Interviewer: A lone phenylalanine sits among the charged and aliphatic residues of this site, on a DUF5615 domain-containing protein from Geodermatophilaceae. The binder is a nanobody, numbered sequentially along its chain.

The target is: MKLLLDEMIGPRVAQELRSRGFDAIAVAERADFRAVPDDAVLDLARVDGRVVVTVNVGDFVRLHQRSLTEGRQHSGIVMVTGQAFPQNRGFIGALVTALTAAAETSSLPGPGEIVYLRSASD

The starting nanobody is: QVKLQESGGGLVQPGESLTLSCAVSVRGLTILALGWYRQAPGKQREMVASIYGDSYPVYLDSVKGRFTVSRDNTKNTVKLQMNSLKPEDTAIYYCNAIIREPDGIYEYWGQGTQVTVSS

Modelled complex:
Amino acid sequence: MKLLLDEMIGPRVAQELRSRGFDAIAVAERADFRAVPDDAVLDLARVDGRVVVTVNVGDFVRLHQRSLTEGRQHSGIVMVTGQAFPQNRGFIGALVTALTAAAETSSLPGPGEIVYLRSASD
Amino acid sequence: QVKLQESGGGLVQPGESLTLSCAVSVRGLTILALGWYRQAPGKQREMVASIYGDSYPVYLDSVKGRFTVSRDNTKNTVKLQMNSLKPEDTAIYYCNAIIREPDGIYEYWGQGTQVTVSS
């Protein structure tokens, strides 16, 4: 599974996912990507075959709806809500754990799909 | 190997138009971004217009409405149509590509083409 983390998710999440064997990159890791609008991030992810992981739920829901009306399918979007993943000291660990679990249980989205990430459960 | 070849620069009068072209020599590699930067004497290099993915253009605010970037995905060519040129558009214009390779993502630059808008 190939992931692209939006700029609001710091590079440590991508680094930790890579240490666990996942192909993940973060927009925040590259200066040439950081100023890129959300529409462009989604298209960049599509051509590189990557699922987008985003905390910017509102914008990416809008982009998803537009993809349906325009018939241009994205490669999948994972929505990370502040309710499920508060951005506190545990955010990086919780997100890495949840993404790892979703990948292991085949719960990540396919092409044209969105998934709201669930926190990992015991 | 990746090579970028610009063409189309020159000397023009204010209000005139130029078209820049850049051919990208890639072999089976995915182009993640393709576009144009410029650098005027004594200034930092700045993004002018780039296409991210294969169809999403992003423009510098000062060129919106005057410049149009377009990409021919079958020929891996990017063009910059520059209308209503002003003296402040005088710069060396560089083609820029971000390429997915098996071991990473790499940025490539052309040698640049001079655009001069006389005052």
């Amino acid at each position: 599974m190939k992931l692209l983390l939006d700029e609001m998710i710091g590079p440590r999440v991508a680094q930790e996912l890579r240490s666990r064997g996942f192909d993940a990159i973060a927009v925040a890791e590259r200066a040439d990507f950081r100023a890129v609008p959300d529409d462009a991030v989604l298209d960049l992810a599509r051509v590189d075959g990557r699922v987008v992981v985003t905390v910017n739920v509102g914008d990416f829901v809008r982009l998803h709806q537009r993809s349906l009306t325009e018939g241009r399918q994205h490669s999948g979007i994972v929505m990370v809500t502040g309710q499920a993943f508060p951005q506190n000291r545990g955010f990086i660990g919780a997100l890495v754990t949840a993404l790892t679990a979703a990948a292991e249980t085949s719960s990540l989205p396919g092409p044209g799909e969105i998934v709201y990430l669930r926190s990992a459960s015991d | 190997q990746v090579k970028l070849q610009e063409s189309g620069g020159g000397l023009v009068q204010p209000g005139e138009s130029l078209t820049l072209s850049c051919a990208v020599s890639v072999r089976g590699l995915t182009i993640l971004a393709l576009g144009w930067y410029r650098q005027a004497p004594g200034k930092q290099r700045e993004m002018v217009a780039s296409i991210y993915g294969d169809s999403y253009p992003v423009y510098l605010d000062s060129v919106k409405g005057r410049f149009t970037v377009s990409r021919d995905n079958t020929k891996n060519t990017v063009k910059l149509q520059m209308n209503s040129l002003k003296p402040e558009d005088t710069a060396i214009y560089y083609c820029n590509a971000i390429i997915r390779e098996p071991d990473g993502i790499y940025e490539y630059w052309g040698q640049g083409t001079q655009v001069t808008v006389s005052s």

How do they meet?

Designer: That phenylalanine, the target's Phe33, lies against the binder's CDR3. CDR1 and CDR2 meet a helix carrying the target's Asp43, Arg46, Val47 and Asp48. All structures and binding changes here are computed, not measured in a lab.

Interviewer: In CDR2, Asp54 forms salt bridges with the target's Arg46 and Arg72, touches Val47, and hydrogen-bonds through its backbone to Asp43 despite their like charges. Would D54M likely compromise the binder's hold?

Designer: Yes, likely severely. No reliable bound arrangement emerges. Methionine is neutral, so losing the attraction to the arginines is a plausible cause.

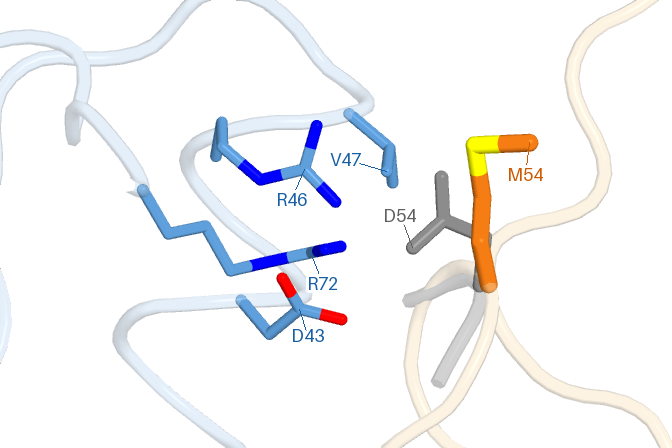
D54M overlaid on the lead's pose near target Asp43, Arg46, Val47 and Arg72, with the old side chain gray, the new orange and the target blue. Each close-up shows one of several predicted models, with close polar atoms joined by dashes; only those that persist from model to model count as bonds in the text.

Interviewer: D54P replaces the same salt-bridging aspartate. Tell me whether predicted binding is better or worse.

Designer: Far worse, again with no dependable pose. Proline also lacks the charge and may distort the loop. Asp54 stays.

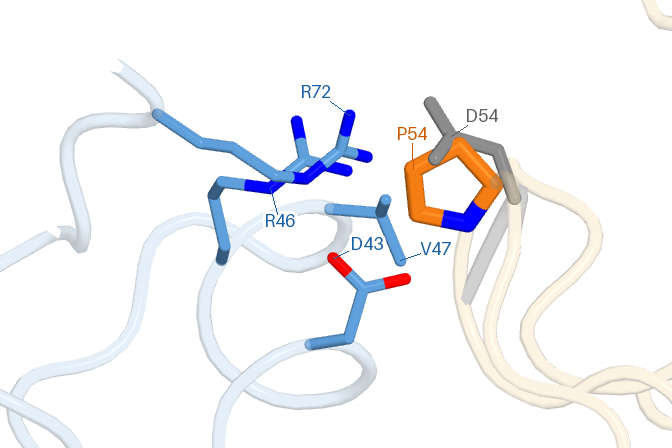
D54P overlaid on the lead's pose near target Asp43, Arg46 and Arg72.

Interviewer: In CDR3, Arg100 pairs with the target's Asp48 but sits near Arg50. Ile105 lies against the target's Arg30 and Phe33, with a backbone hydrogen bond to Arg30. Good or bad for binding: R100A with I105L?

Designer: Predicted to be good, so this candidate becomes the current lead. Ala100 only grazes the target, while Leu105 loses the hydrogen bond but adds the target's Ile25 to its packing. The binder's Thr30 now hydrogen-bonds to Asp48, and its Leu32 reaches Phe33. Less repulsion or a better hydrophobic fit could explain the gain.

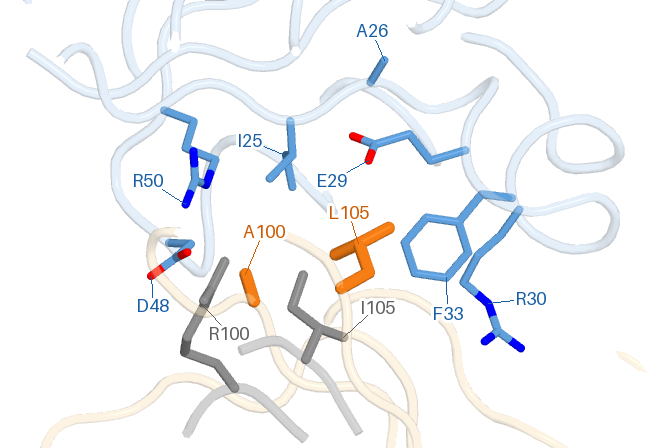
R100A and I105L near target Ile25, Arg30, Phe33, Asp48 and Arg50.

Interviewer: Thr30 contacts the target's Val47 and Asp48, Ser55 hydrogen-bonds to its Asp43 and Arg72, Pro102 brushes its Arg18 and Asp23, and Leu105 covers its Ile25, Arg30 and Phe33. Does the candidate with T30R, S55T, P102G and L105I enhance binding?

Designer: No, predicted binding falls sharply. The new arginine hardly reaches the target, and Gly102 makes no lasting contact. Thr55 still bonds to Asp43, but the binder's Ile105 and Leu32 both lose Phe33. Those losses may matter, though no single mutation can be blamed.

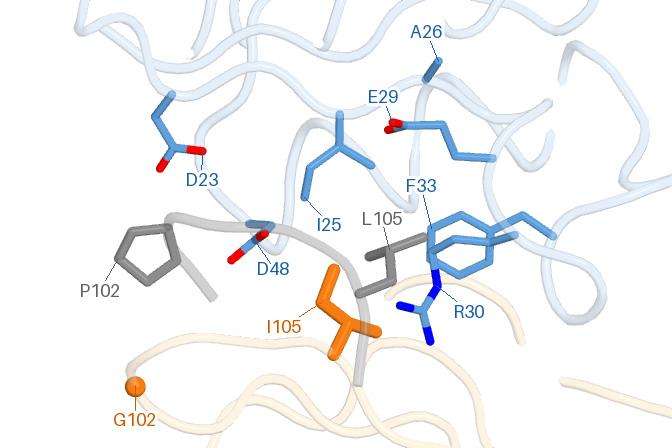
L105I and P102G near target Asp23, Ile25, Arg30 and Phe33.

Interviewer: Take S55T alone, at the serine bonded to the target's Asp43 and Arg72. Does it strengthen or weaken the complex?

Designer: Neither, in the prediction, so the lead stands. Threonine loses the bond to Arg72 but keeps a hydroxyl for Asp43 and nestles against it, apparently an even trade.

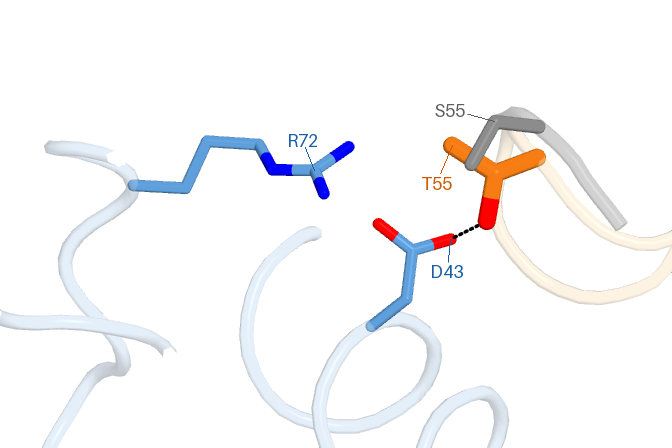
S55T near target Asp43 and Arg72.

Interviewer: In CDR2, Tyr52 hydrogen-bonds to the target's Asp32 and rests on Phe33 and Val36. Asp54 has its salt bridges, Pro102 its light touch and Leu105 its hydrophobic patch. Do Y52D, D54S, P102A and L105V together leave binding intact?

Designer: No, they are predicted to impair it badly, leaving no trustworthy pose. Losing Asp54's charge is already suspect, and an aspartate at 52 could repel the target's Asp32.

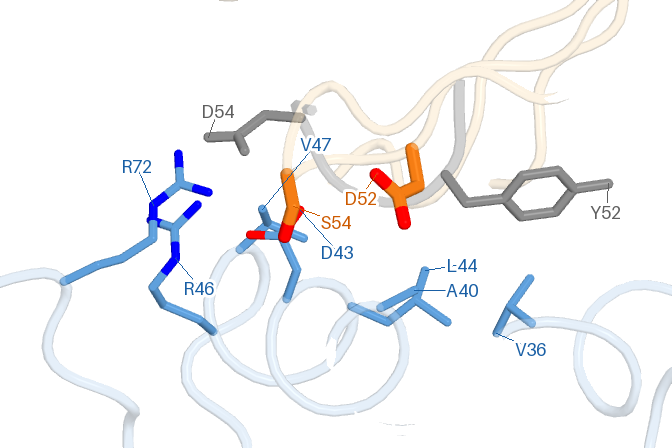
Y52D and D54S overlaid on the lead's pose near target Val36, Asp43, Arg46 and Arg72.

Interviewer: Beside Tyr52, Gly53 skims the target's Asp43, Leu44 and Val47. In CDR3, Glu107 pairs with the target's Arg30. Would Y52F, G53M and E107Y likely compromise the hold?

Designer: Yes, likely by a wide margin, and the placement becomes uncertain. The candidate removes a hydrogen-bonding hydroxyl and a salt bridge, and may crowd the helix with methionine. Any of these could contribute.

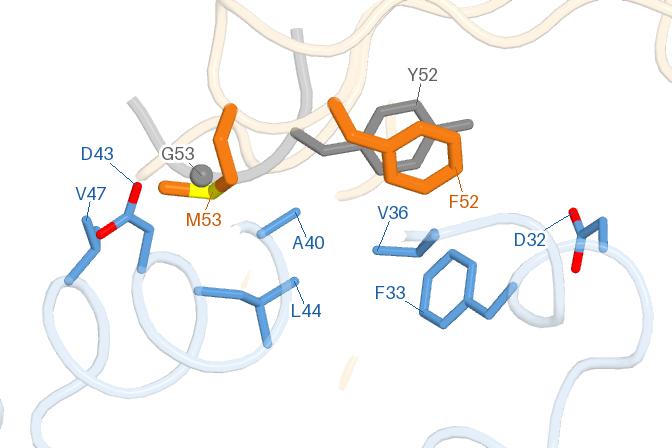
Y52F and G53M near target Asp32, Phe33, Asp43, Leu44 and Val47.

Interviewer: Leu105 lies across the target's Ile25, Arg30 and Phe33. Tell me whether L105T leaves binding better or worse.

Designer: Worse, by prediction. Threonine retains only Ile25. It is probably too short and polar to cover the phenyl ring and the arginine's hydrocarbon stem.

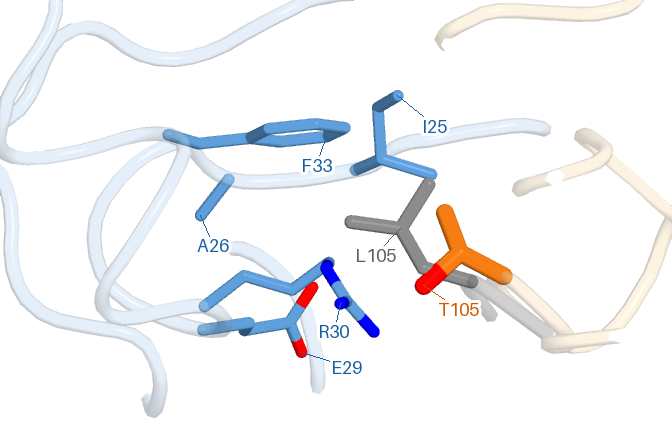
L105T near target Ile25, Arg30 and Phe33.

Interviewer: Tyr52 meets the target's Asp32, Phe33 and Val36, while Tyr56 covers its Val36, Pro37 and Ala40. Good or bad: Y52M with Y56E?

Designer: Predicted to be very bad, with no convincing complex. Both rings go, and glutamate brings charge to a nonpolar patch, which may be costly.

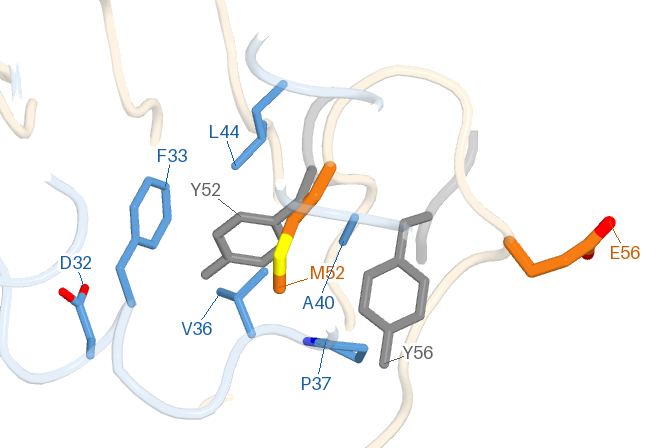
Y52M and Y56E near target Asp32, Phe33, Val36, Pro37 and Ala40.

Interviewer: In CDR1, Thr30 touches the target's Val47 and hydrogen-bonds to Asp48. Does T30S enhance binding?

Designer: Yes, the model says it does, making this the current lead. Ser30 keeps the Asp48 bond and adds one to Val47's backbone, although the binder's Asp54 loses its backbone bond to Asp43. Shedding the methyl probably lets the residue settle closer to the helix.

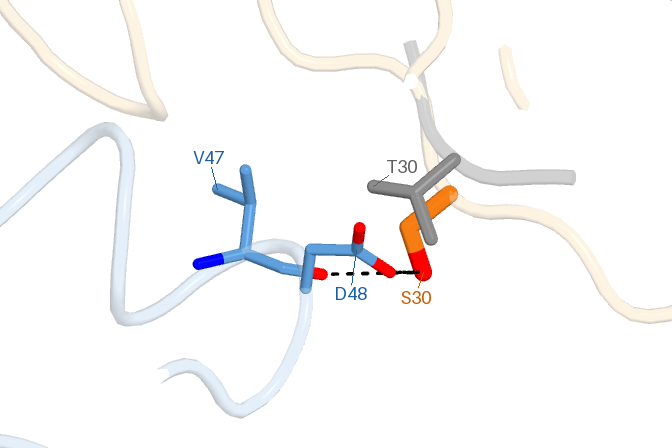
T30S near target Val47 and Asp48.

Interviewer: The binder's Ala33 grazes the target's Phe33, Gly53 skims its Asp43, Leu44 and Val47, and Pro102 brushes its Arg18. Do A33M, G53V and P102T strengthen or weaken the complex?

Designer: They are expected to weaken it greatly, and no firm pose results. The methionine or the branched valine may need more room than the interface offers.

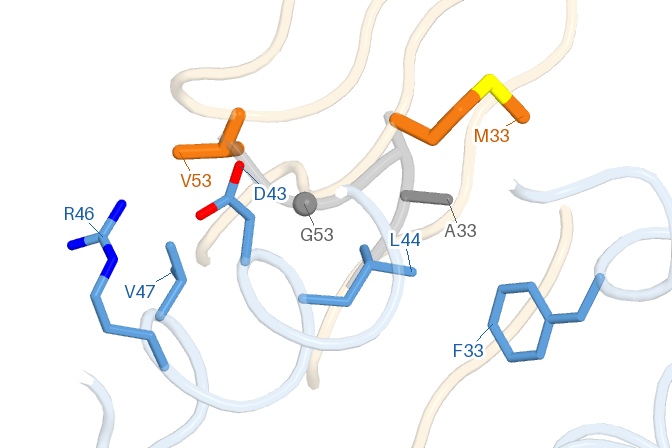
A33M and G53V near target Phe33, Asp43, Leu44 and Val47.

Interviewer: Pro102 makes only that glancing contact with the target's Arg18. Does P102G alone leave binding intact?

Designer: Yes, predicted binding is essentially untouched, and the lead stands. Glycine grazes Arg18 too, suggesting that the proline ring contributes little.

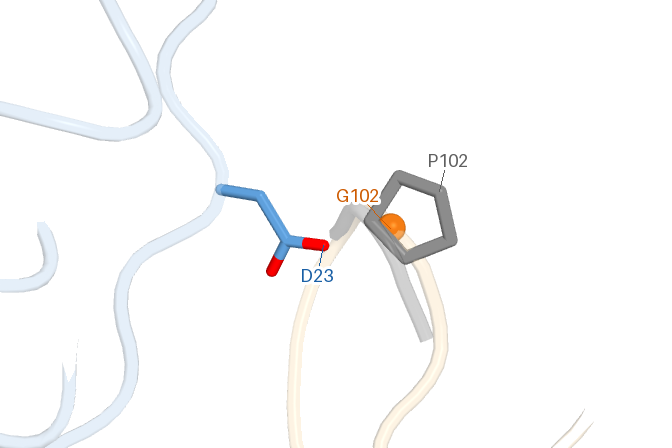
P102G near target Asp23.

Interviewer: The binder's Ala33 and Gly53 still touch lightly, Ser55 bonds to the target's Asp43 and Arg72, and Asp103 brushes its Arg18. Would A33S, G53A, S55T and D103P likely compromise the hold?

Designer: Unlikely; the hold probably tightens, and all four enter the current lead. Ala53 fits against the target's Asp43, Leu44 and Val47, and Pro103's backbone hydrogen-bonds to Arg18. Thr55 bonds to Asp43, while Ser33 still just grazes Phe33. A methyl at 53 may fill a gap too small for valine or methionine, but its effect isn't isolated.

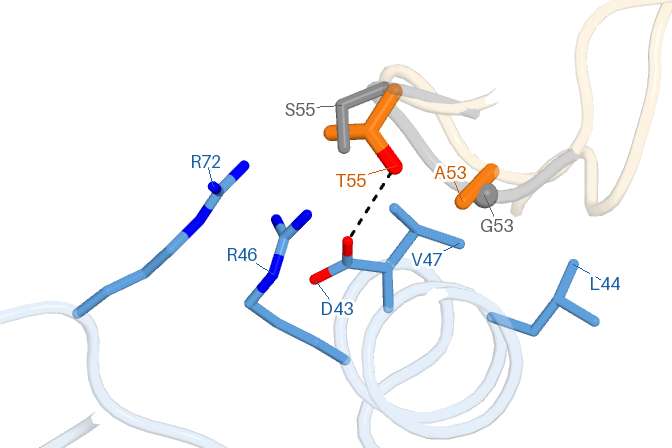
G53A and S55T near target Asp43, Leu44, Val47 and Arg72.

Interviewer: Tyr52 holds the target's Asp32, Phe33 and Val36, Asp54 pairs with its Arg46, and Thr55 bonds to its Asp43. Tell me whether Y52A, D54H and T55H leave binding better or worse.

Designer: Far worse in the prediction, without a credible pose. Alanine cannot cover what tyrosine does, and the histidines replace a negative charge and a hydroxyl, so the loop plausibly loses several supports at once.

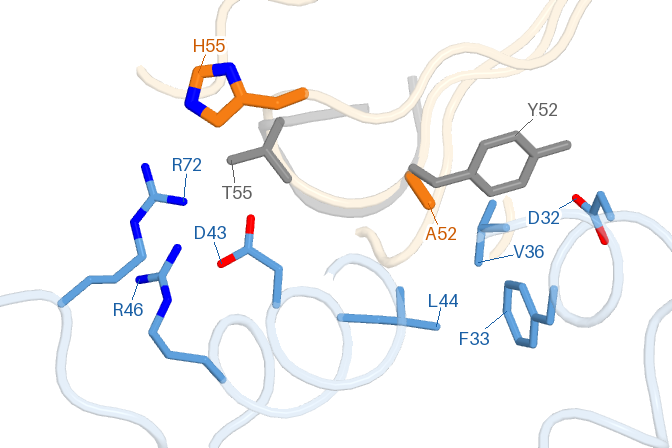
Y52A and T55H near target Asp32, Phe33, Val36 and Asp43.

Interviewer: Leu34 in CDR1 and Tyr106 in CDR3 make no lasting target contact, and Pro102 now brushes the target's Asp23. Good or bad: L34M, P102G and Y106V?

Designer: Predicted to be good, and this becomes the current lead. Met34 and Val106 stay off the target, and Gly102 grazes its Arg18. The binder's Ser33 settles onto Phe33, but Ser30 and Pro103 lose their hydrogen bonds to Asp48 and Arg18. The contacts don't readily explain the gain.

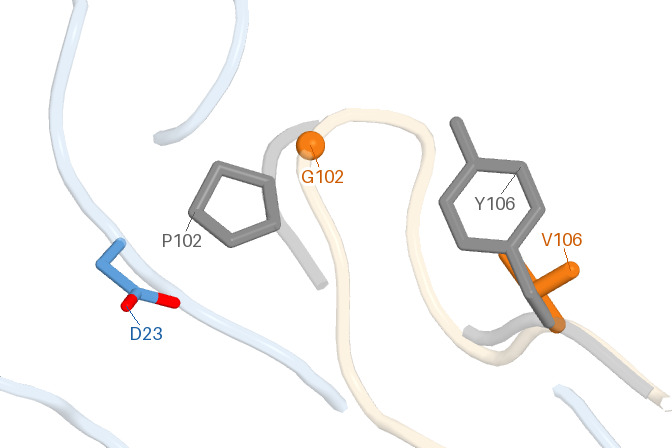
P102G and Y106V with target Asp23.

Interviewer: The binder's Leu32 sits against the target's Phe33, Leu44 and Asp48, Ile98 against its Arg30 and Phe33, and Pro103 lightly against its Arg18. Does the candidate with L32D, I98V and P103Y enhance binding?

Designer: No, computed binding drops steeply and the pose is unresolved. Aspartate would put a charge among hydrophobic residues and near Asp48, while valine may reach Phe33 less well.

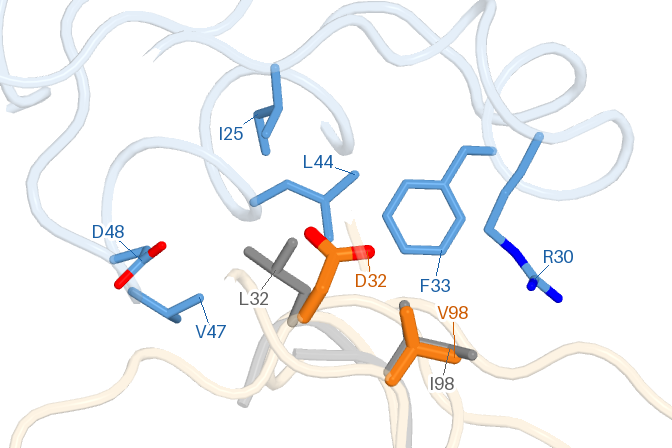
L32D and I98V overlaid on the lead's pose near target Arg30, Phe33, Leu44 and Asp48.

Interviewer: Ser30 bonds to the backbone of the target's Val47 and touches Asp48, while Tyr56 covers its Val36, Pro37 and Ala40. Do S30D and Y56F strengthen or weaken the complex?

Designer: They are predicted to weaken it greatly. Phe56 keeps the tyrosine's contacts, but the binder's Asp30 loses the backbone bond and faces the negative Asp48. That makes S30D the likelier cause, though it isn't tested alone.

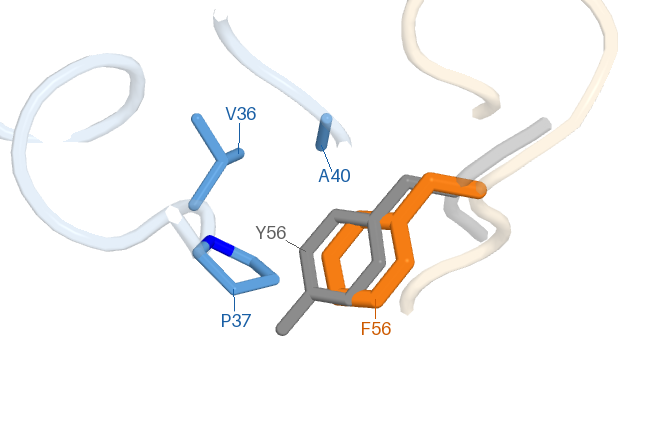
Y56F near target Val36, Pro37 and Ala40.

Interviewer: Next to Ser30 and its bond to the target's Val47, Ile31 grazes that valine, while Gly104 brushes the target's Arg18 and Ile25. Do S30L, I31M and G104D leave binding intact?

Designer: No, they are expected to impair it. Leu30 touches Val47 without the hydrogen bond, Met31 still only grazes it, and Asp104 has no lasting contact. The binder's Ser33 and Ala100 slip off Phe33 and Ile25, and new contacts from Gly102 and Pro103 apparently don't compensate.

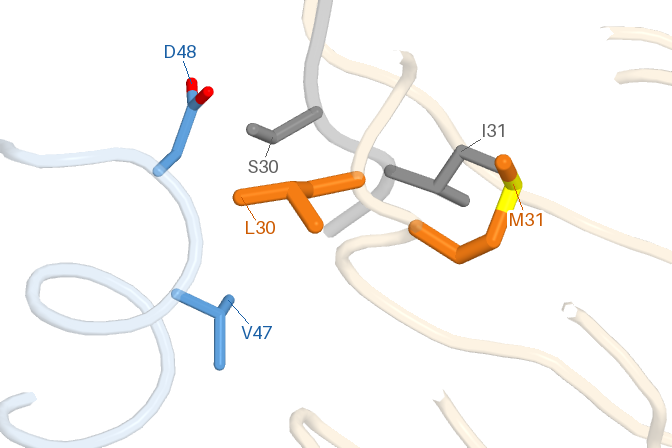
S30L and I31M near target Val47 and Asp48.

Interviewer: Which design comes out best overall?

Designer: The current lead, carrying T30S, A33S, L34M, G53A, S55T, R100A, P102G, D103P, I105L and Y106V. It is predicted to bind far better than the start, with a confidently modelled interface.

Its sequence is: QVKLQESGGGLVQPGESLTLSCAVSVRGLSILSMGWYRQAPGKQREMVASIYADTYPVYLDSVKGRFTVSRDNTKNTVKLQMNSLKPEDTAIYYCNAIIAEGPGLVEYWGQGTQVTVSS

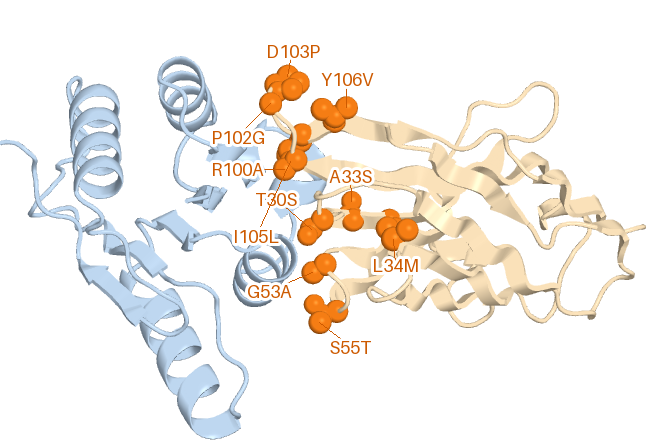
The final complex, with the target pale blue, the binder pale orange and side chains that differ from the start as orange spheres.

Interviewer: What does this target want from a binder?

Designer: The predictions favor hydrophobic cover around the target's Phe33, supplied by the binder's Leu32, Tyr52, Ile98 and Leu105, and an aromatic ring at binder position 56 over the target's Val36, Pro37 and Ala40. They favor small side chains against the helix: serine at 30 for the backbone of the target's Val47, alanine at 53, and serine or threonine at 55 for its Asp43. The binder's Asp54 and Glu107 meet the target's Arg46 and Arg30 with opposite charges.

The clearest things to avoid are a neutral residue at binder position 54 and a short polar one at 105. Candidates with several mutations also argue, less directly, against replacing Tyr52, adding bulk at 30 or 53, and placing acids at 30, 32 or 56.